Biochemist: How does a nanobody grip strands where charged side chains sit among small nonpolar ones, when burying a charge costs it its water? Our target is a DUF4352 domain-containing protein from Microbacteriaceae.

Target sequence: MVEATWGQVADLGNGVQATIADSKRLEVKAETPGETSGPAVALTVELTNKSQGSIDVGSPIVTLTDQAGVLGQPTTSSPFKPFTGSVAPGKSAAAVLVFLVPRSDAGPFKLSVTYAAGQPTALFSGTI

Starting nanobody: QVQLAESGGGLVQPGGSLRLSCSASGGWDSVYRMGWYRQAPGKQRELVASIYIRVTGITNYADSVKGRFTISRDNVEKRVYLEMNNLKPEDTAVYYCNARSFGEEYWGQGTQVTVSS

Here is the predicted structure of the unmutated complex.
Amino acid sequence: MVEATWGQVADLGNGVQATIADSKRLEVKAETPGETSGPAVALTVELTNKSQGSIDVGSPIVTLTDQAGVLGQPTTSSPFKPFTGSVAPGKSAAAVLVFLVPRSDAGPFKLSVTYAAGQPTALFSGTI
Amino acid sequence: QVQLAESGGGLVQPGGSLRLSCSASGGWDSVYRMGWYRQAPGKQRELVASIYIRVTGITNYADSVKGRFTISRDNVEKRVYLEMNNLKPEDTAVYYCNARSFGEEYWGQGTQVTVSS
């Protein structure tokens, strides 16, 4: 587990760095059957590969919790964009992770990101 | 849809200073990172400086420009600046503004910086 605040870089080891590049509150309109519309937060996470080999980012595990430990409900509705594929040396990839969260929930929040199964987890803390 | 326009390039003597400006239109509120890259003749484009403009103010600099160049943002004017001090002939290049929005990259047309006696 690598801990960072919202404004810092999480160094995951093996040459991979993660940061929260953007956070926004928005309203989601569900476009996928079984998903819910409502107030949400969108978090842009950028991974930078400073190692000499490609890294696989295609199996992310992410969670968002508020101050009381309540989970935000993940959604694949717009603007959701998953990490895909692999990241070449010196390059970056971004994901936009979207969670339904009541409008009244001021946080602070914790975002847990594991960019691929079996890899180190970044834990970011902050407000949106 | 983000449109980038650079300005501030020119000819300057060694030791001089220039300030580059890059405006972003058509999507500023979704741009989360901006930066400057440069390309000298016969060389590959390289990062000069970048800044995360939304949640963090994290900056990154090429080793060759640390201590001499400063990147900054102005969210009201929707611009990013590169202050270049103590310029050297090896800083001669076309400087390109770059922006990222939702994981996509956008580029300006470039502005020439020439450092010569």

Structural biologist: The structures and outcomes I describe are computed predictions, plausible but unverified by measurement. Numbering runs sequentially along each chain, without an antibody scheme. Each variant is built on and compared with the best design so far, the reference.

Biochemist: Binder G103, in CDR3, only grazes target K81 and A94. How does G103K bind compared with the reference?

Structural biologist: It is predicted to bind far more weakly, with no reliable placement on the target. Added bulk, or a positive charge near K81, may be responsible.

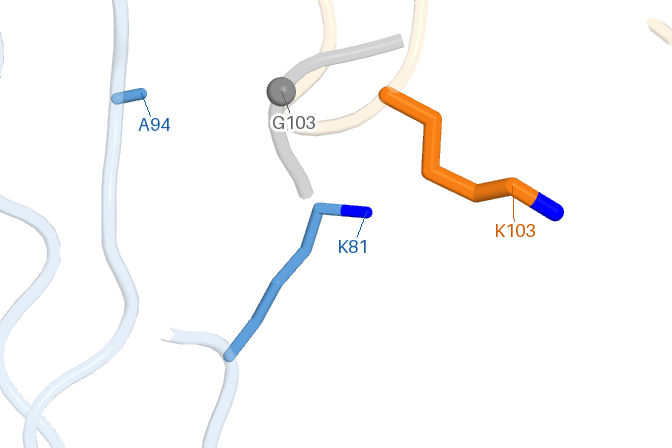
G103K beside target K81 and A94, with the old side chain gray, the new one orange and target residues blue. Dashes in these pictures mark polar contacts in a single prediction; some don't hold up in repeat predictions, and the text doesn't count them.

Biochemist: Binder V55, in CDR2, rests against target W6, A21, D22 and S23. Would dropping V55L mean missing a better binder?

Structural biologist: No, predicted binding is about the same, so valine stays. The pose shifts, and leucine keeps only D22 and S23, apparently gaining nothing from its length.

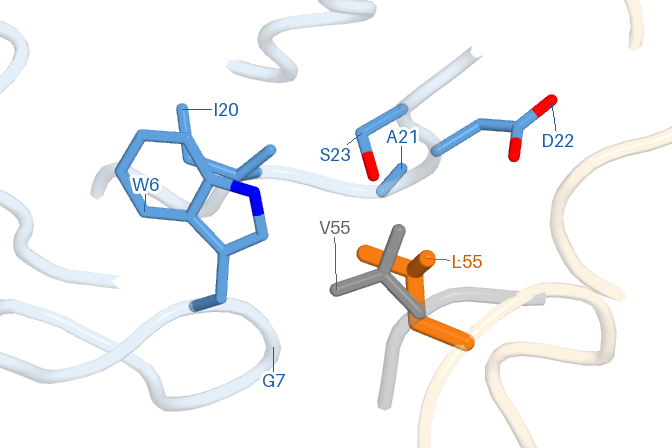
V55L with target W6, A21, D22 and S23.

Biochemist: Binder Y32, in CDR1, lies against target A21, D22 and T44 and hydrogen-bonds to E46. What is the outcome of Y32W?

Structural biologist: A reduction in predicted binding, without a dependable pose. The larger indole probably cannot reproduce tyrosine's fit and hydroxyl bond.

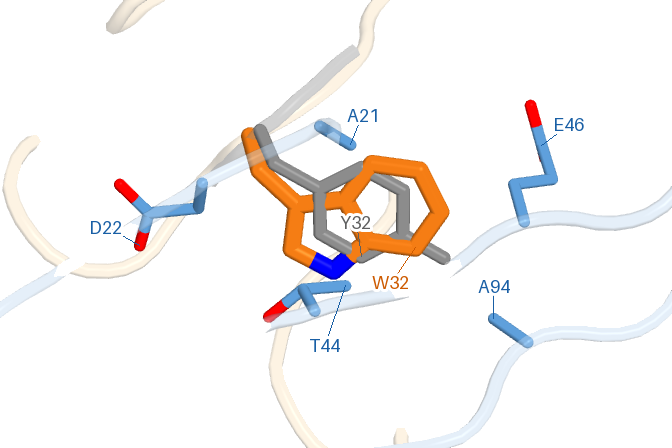
Y32W with target A21, D22, T44 and E46.

Biochemist: Binder R100, in CDR3, forms a salt bridge with target E46. Is R100W stronger, weaker or unchanged?

Structural biologist: Weaker, by prediction, and its placement is uncertain. Exchanging a flexible cation for a bulky neutral ring plausibly suits this acidic spot poorly.

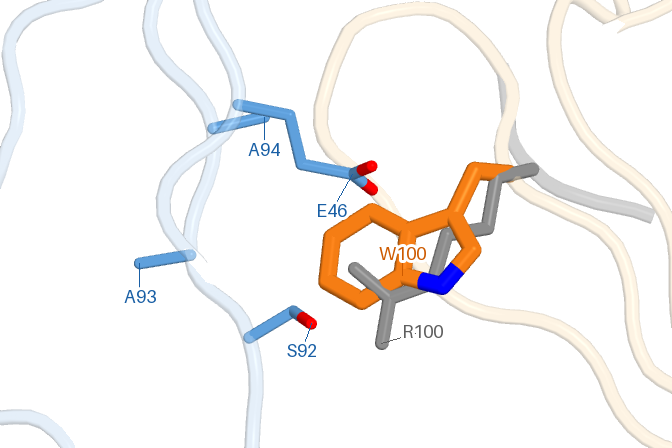
R100W with target E46, S92 and A94.

Biochemist: In CDR2, binder R54 touches target D22 near the like-charged K24, while binder I58 covers target G7, Q8 and V9. Does R54P with I58F make a better binder?

Structural biologist: No, a much poorer one is predicted, with no settled pose. Proline could distort the loop or phenylalanine could crowd the surface, but I cannot separate them.

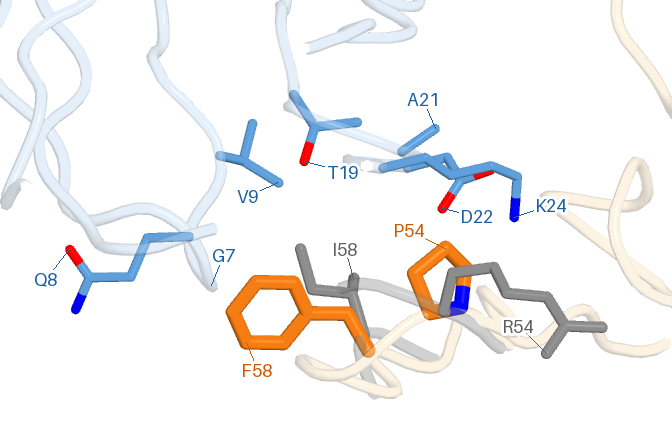
R54P and I58F overlaid on the earlier pose, with target G7, Q8, V9, D22 and K24.

Biochemist: Back to binder V55, against target W6, A21, D22 and S23. How does V55F compare?

Structural biologist: It is predicted to bind more tightly and becomes the reference. The ring contacts target W6, G7, A21 and D22, although binder I58 loses target V9. A broad nonpolar face may cover this patch better than valine.

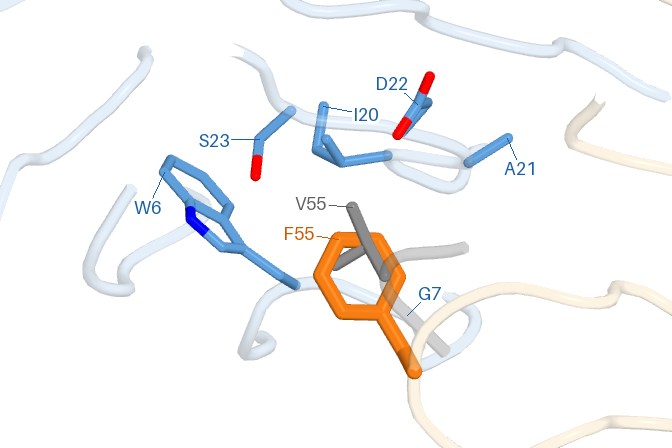
V55F with target W6, G7, A21 and D22.

Biochemist: Binder Y32 touches target A21, D22 and T44 and bonds to E46, while binder F55 covers the W6 patch. Would I miss an improvement by skipping Y32R with F55V?

Structural biologist: No, predicted binding falls sharply, and no convincing pose emerges. The pair undoes the phenylalanine gain and removes tyrosine's ring and hydroxyl, so both may contribute.

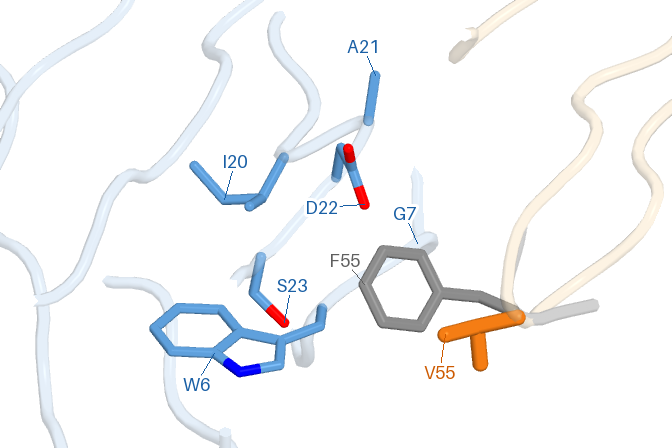
F55V overlaid on the earlier pose, with target W6, G7, A21 and D22.

Biochemist: Binder G103 now has a backbone hydrogen bond with target K81. What comes of G103M?

Structural biologist: Lower predicted affinity. Methionine finds no lasting contact, and binder Y32 loses target D22, though binder I58 gains target G7. Together with the lysine result, this suggests the loop prefers glycine's small size or flexibility.

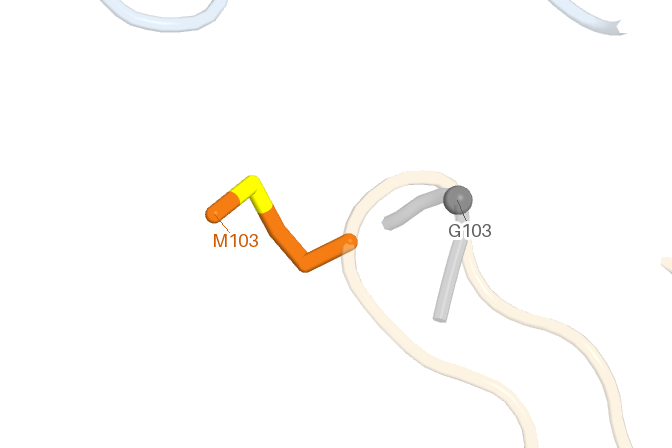
G103M, with the old binder overlaid on the new pose and no target residue near enough to draw.

Biochemist: Binder S30, in CDR1, skims target D22 and K24, and binder F55 sits on the W6 patch. Where does S30E with F55V fall: stronger, weaker or unchanged?

Structural biologist: Much weaker in the prediction, with no trustworthy pose. Losing the ring probably hurts, and target D22 might repel glutamate, but their shares are unknown.

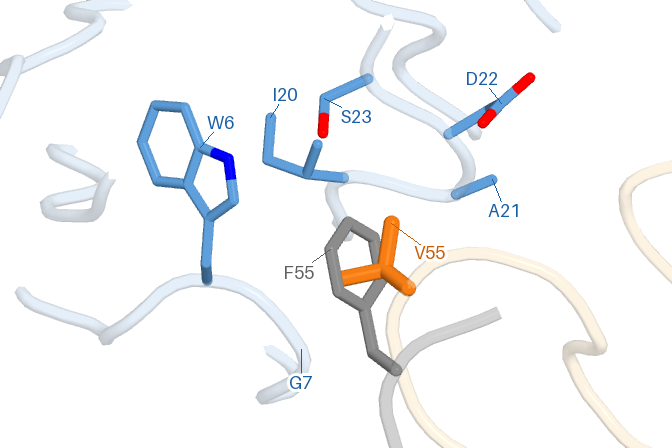
F55V with target W6, G7, A21 and D22.

Biochemist: Binder Y32 meets target A21, D22, T44 and E46, and binder F102, in CDR3, leans on target P79 and V96. Is Y32Q with F102R better?

Structural biologist: No, it is expected to bind far worse, and its position is unresolved. Replacing both rings with polar chains plausibly sacrifices packing, though neither substitution is isolated.

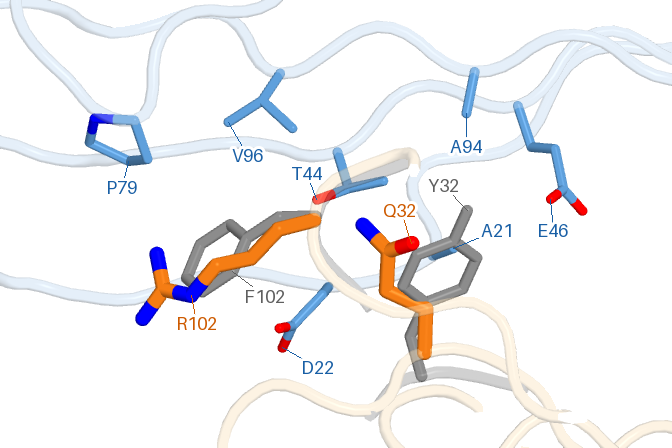
Y32Q and F102R overlaid on the earlier pose, with target T44, E46, P79 and V96.

Biochemist: Binder S30 still hardly reaches target D22 and K24. How does S30W bind?

Structural biologist: Far more tightly, the predictions say, making it the reference. Tryptophan lies against target K24, L26 and P79, probably burying nonpolar surface that serine cannot reach, including lysine's hydrocarbon stem. Binder Y32 trades target D22 for A94, binder R54 gains a salt bridge to D22, and binder G103 loses its bond to target K81.

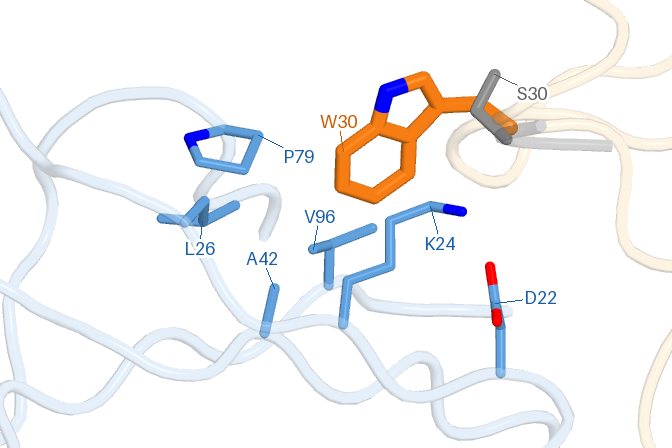
S30W with target D22, K24, L26 and P79.

Biochemist: Binder W30 covers target K24, L26 and P79, and binder F55 covers target W6, G7, A21 and D22. Would omitting W30Q with F55Y cost me a better binder?

Structural biologist: No, computed binding declines steeply. Glutamine only brushes target D22 and K24. Tyrosine loses A21 but hydrogen-bonds to target S23, including its backbone, and binder R54 stops packing against D22. The new bonds seem unable to offset the lost packing, though either substitution could be costly.

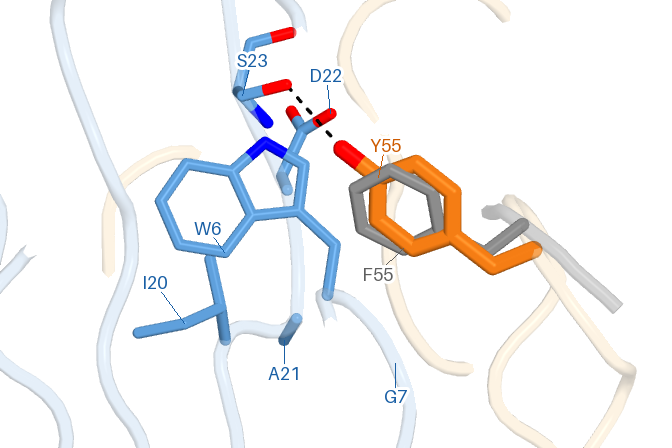
F55Y with target W6, G7, D22 and S23.

Biochemist: Binder V31, in CDR1, has no persistent target contact, while binder F102 touches target P79 and V96. What is the outcome of V31I with F102M?

Structural biologist: A predicted improvement, and both carry forward. Isoleucine still makes no steady contact, methionine keeps P79 and V96, and binder R54 loses its salt bridge to target D22. These contacts do not explain the gain.

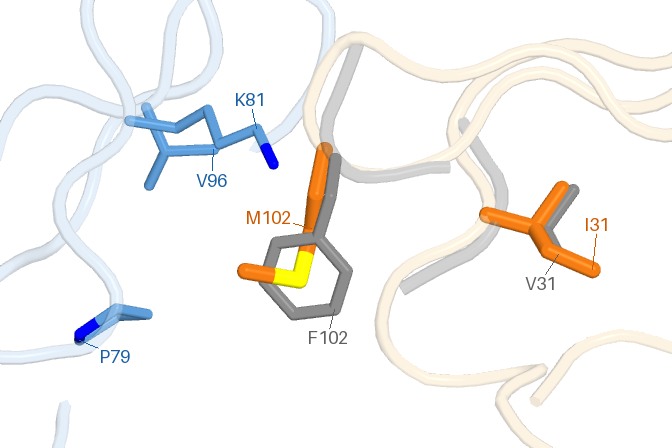
V31I and F102M with target P79, K81 and V96.

Biochemist: Binder F55 still meets target W6, G7, A21 and D22. Which bin takes F55L: stronger, weaker or no change?

Structural biologist: No meaningful change is predicted, so phenylalanine stays. Leucine holds the same partners, and binder T56 gains packing and a hydrogen bond with target G7. Aromaticity seems unnecessary here, but since leucine only matches valine in the starting design, its value may depend on its surroundings.

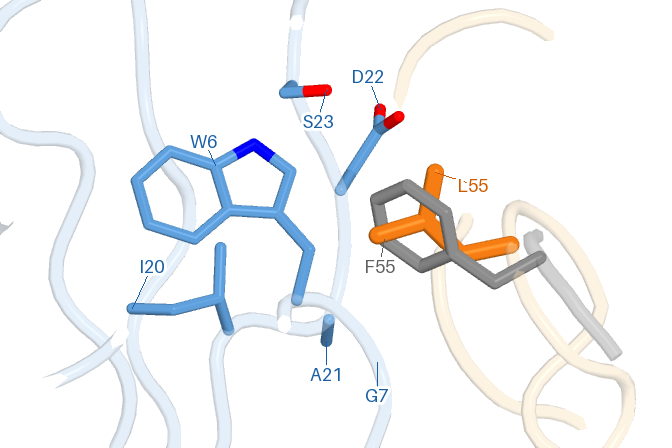
F55L with target W6, G7, A21 and D22.

Biochemist: Binder Y52, in CDR2, contacts target T19, A21 and E46, hydrogen-bonding to the last. Is Y52Q a better binder?

Structural biologist: No, it is modelled as poorer. Glutamine instead touches target G7 and bonds to its backbone. Binder Y32 also loses its hold on E46, while binder R54 and R100 gain salt bridges to target D22 and E46, respectively. Those apparently cannot replace the paired tyrosines.

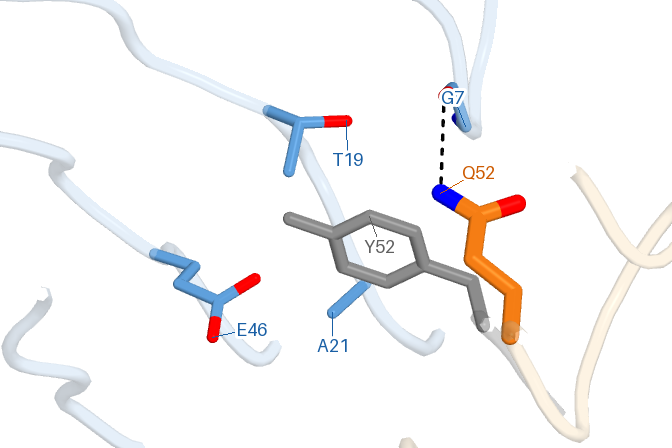
Y52Q with target G7, T19, A21 and E46.

Biochemist: Binder R54 lies on target A21 and D22 near K24, and binder M102 on target P79 and V96. How does R54H with M102I compare?

Structural biologist: Predicted binding is much weaker. Histidine keeps only D22, and isoleucine exchanges P79 for target K81. Binder W30 loses target L26 and binder E104 loses its salt bridge with K81, although binder I58 gains target G7. Either substitution might disturb the neighbouring loops.

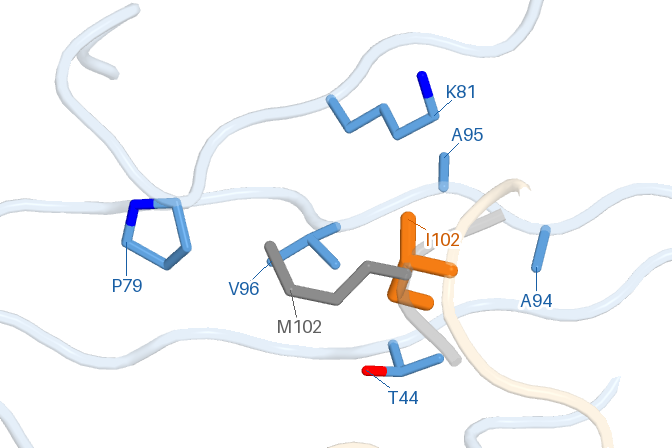
M102I with target P79, K81 and V96.

Biochemist: Which design is best overall?

Structural biologist: The one carrying S30W, V31I, V55F and F102M. It has a confidently modelled interface and is predicted to bind far better than the start.

Final sequence: QVQLAESGGGLVQPGGSLRLSCSASGGWDWIYRMGWYRQAPGKQRELVASIYIRFTGITNYADSVKGRFTISRDNVEKRVYLEMNNLKPEDTAVYYCNARSMGEEYWGQGTQVTVSS

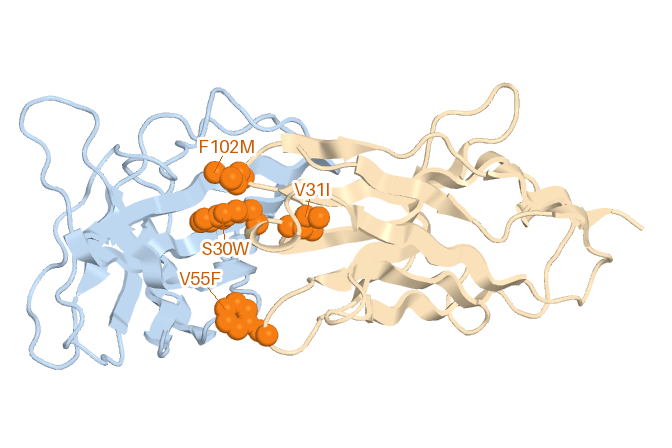
The final complex, with the target pale blue, the binder pale orange and side chains that differ from the start as orange spheres.

Biochemist: So what does this target want from a binder?

Structural biologist: The predictions favor nonpolar cover around a polar anchor. At that anchor, target E46 takes hydrogen bonds from binder Y32 and Y52 and a salt bridge from binder R33, which no variant tests. Tryptophan at binder position 30 covers target K24, L26 and P79 and brings the largest gain. Binder position 55 suits phenylalanine, or leucine in the final background, against the target's W6 patch. Binder M102, favored together with I31, covers target P79 and V96.

They disfavor replacing either anchoring tyrosine, putting tryptophan at binder position 100, or adding long side chains at 103. Keeping binder R54 is prudent, although its replacements appear only alongside other substitutions.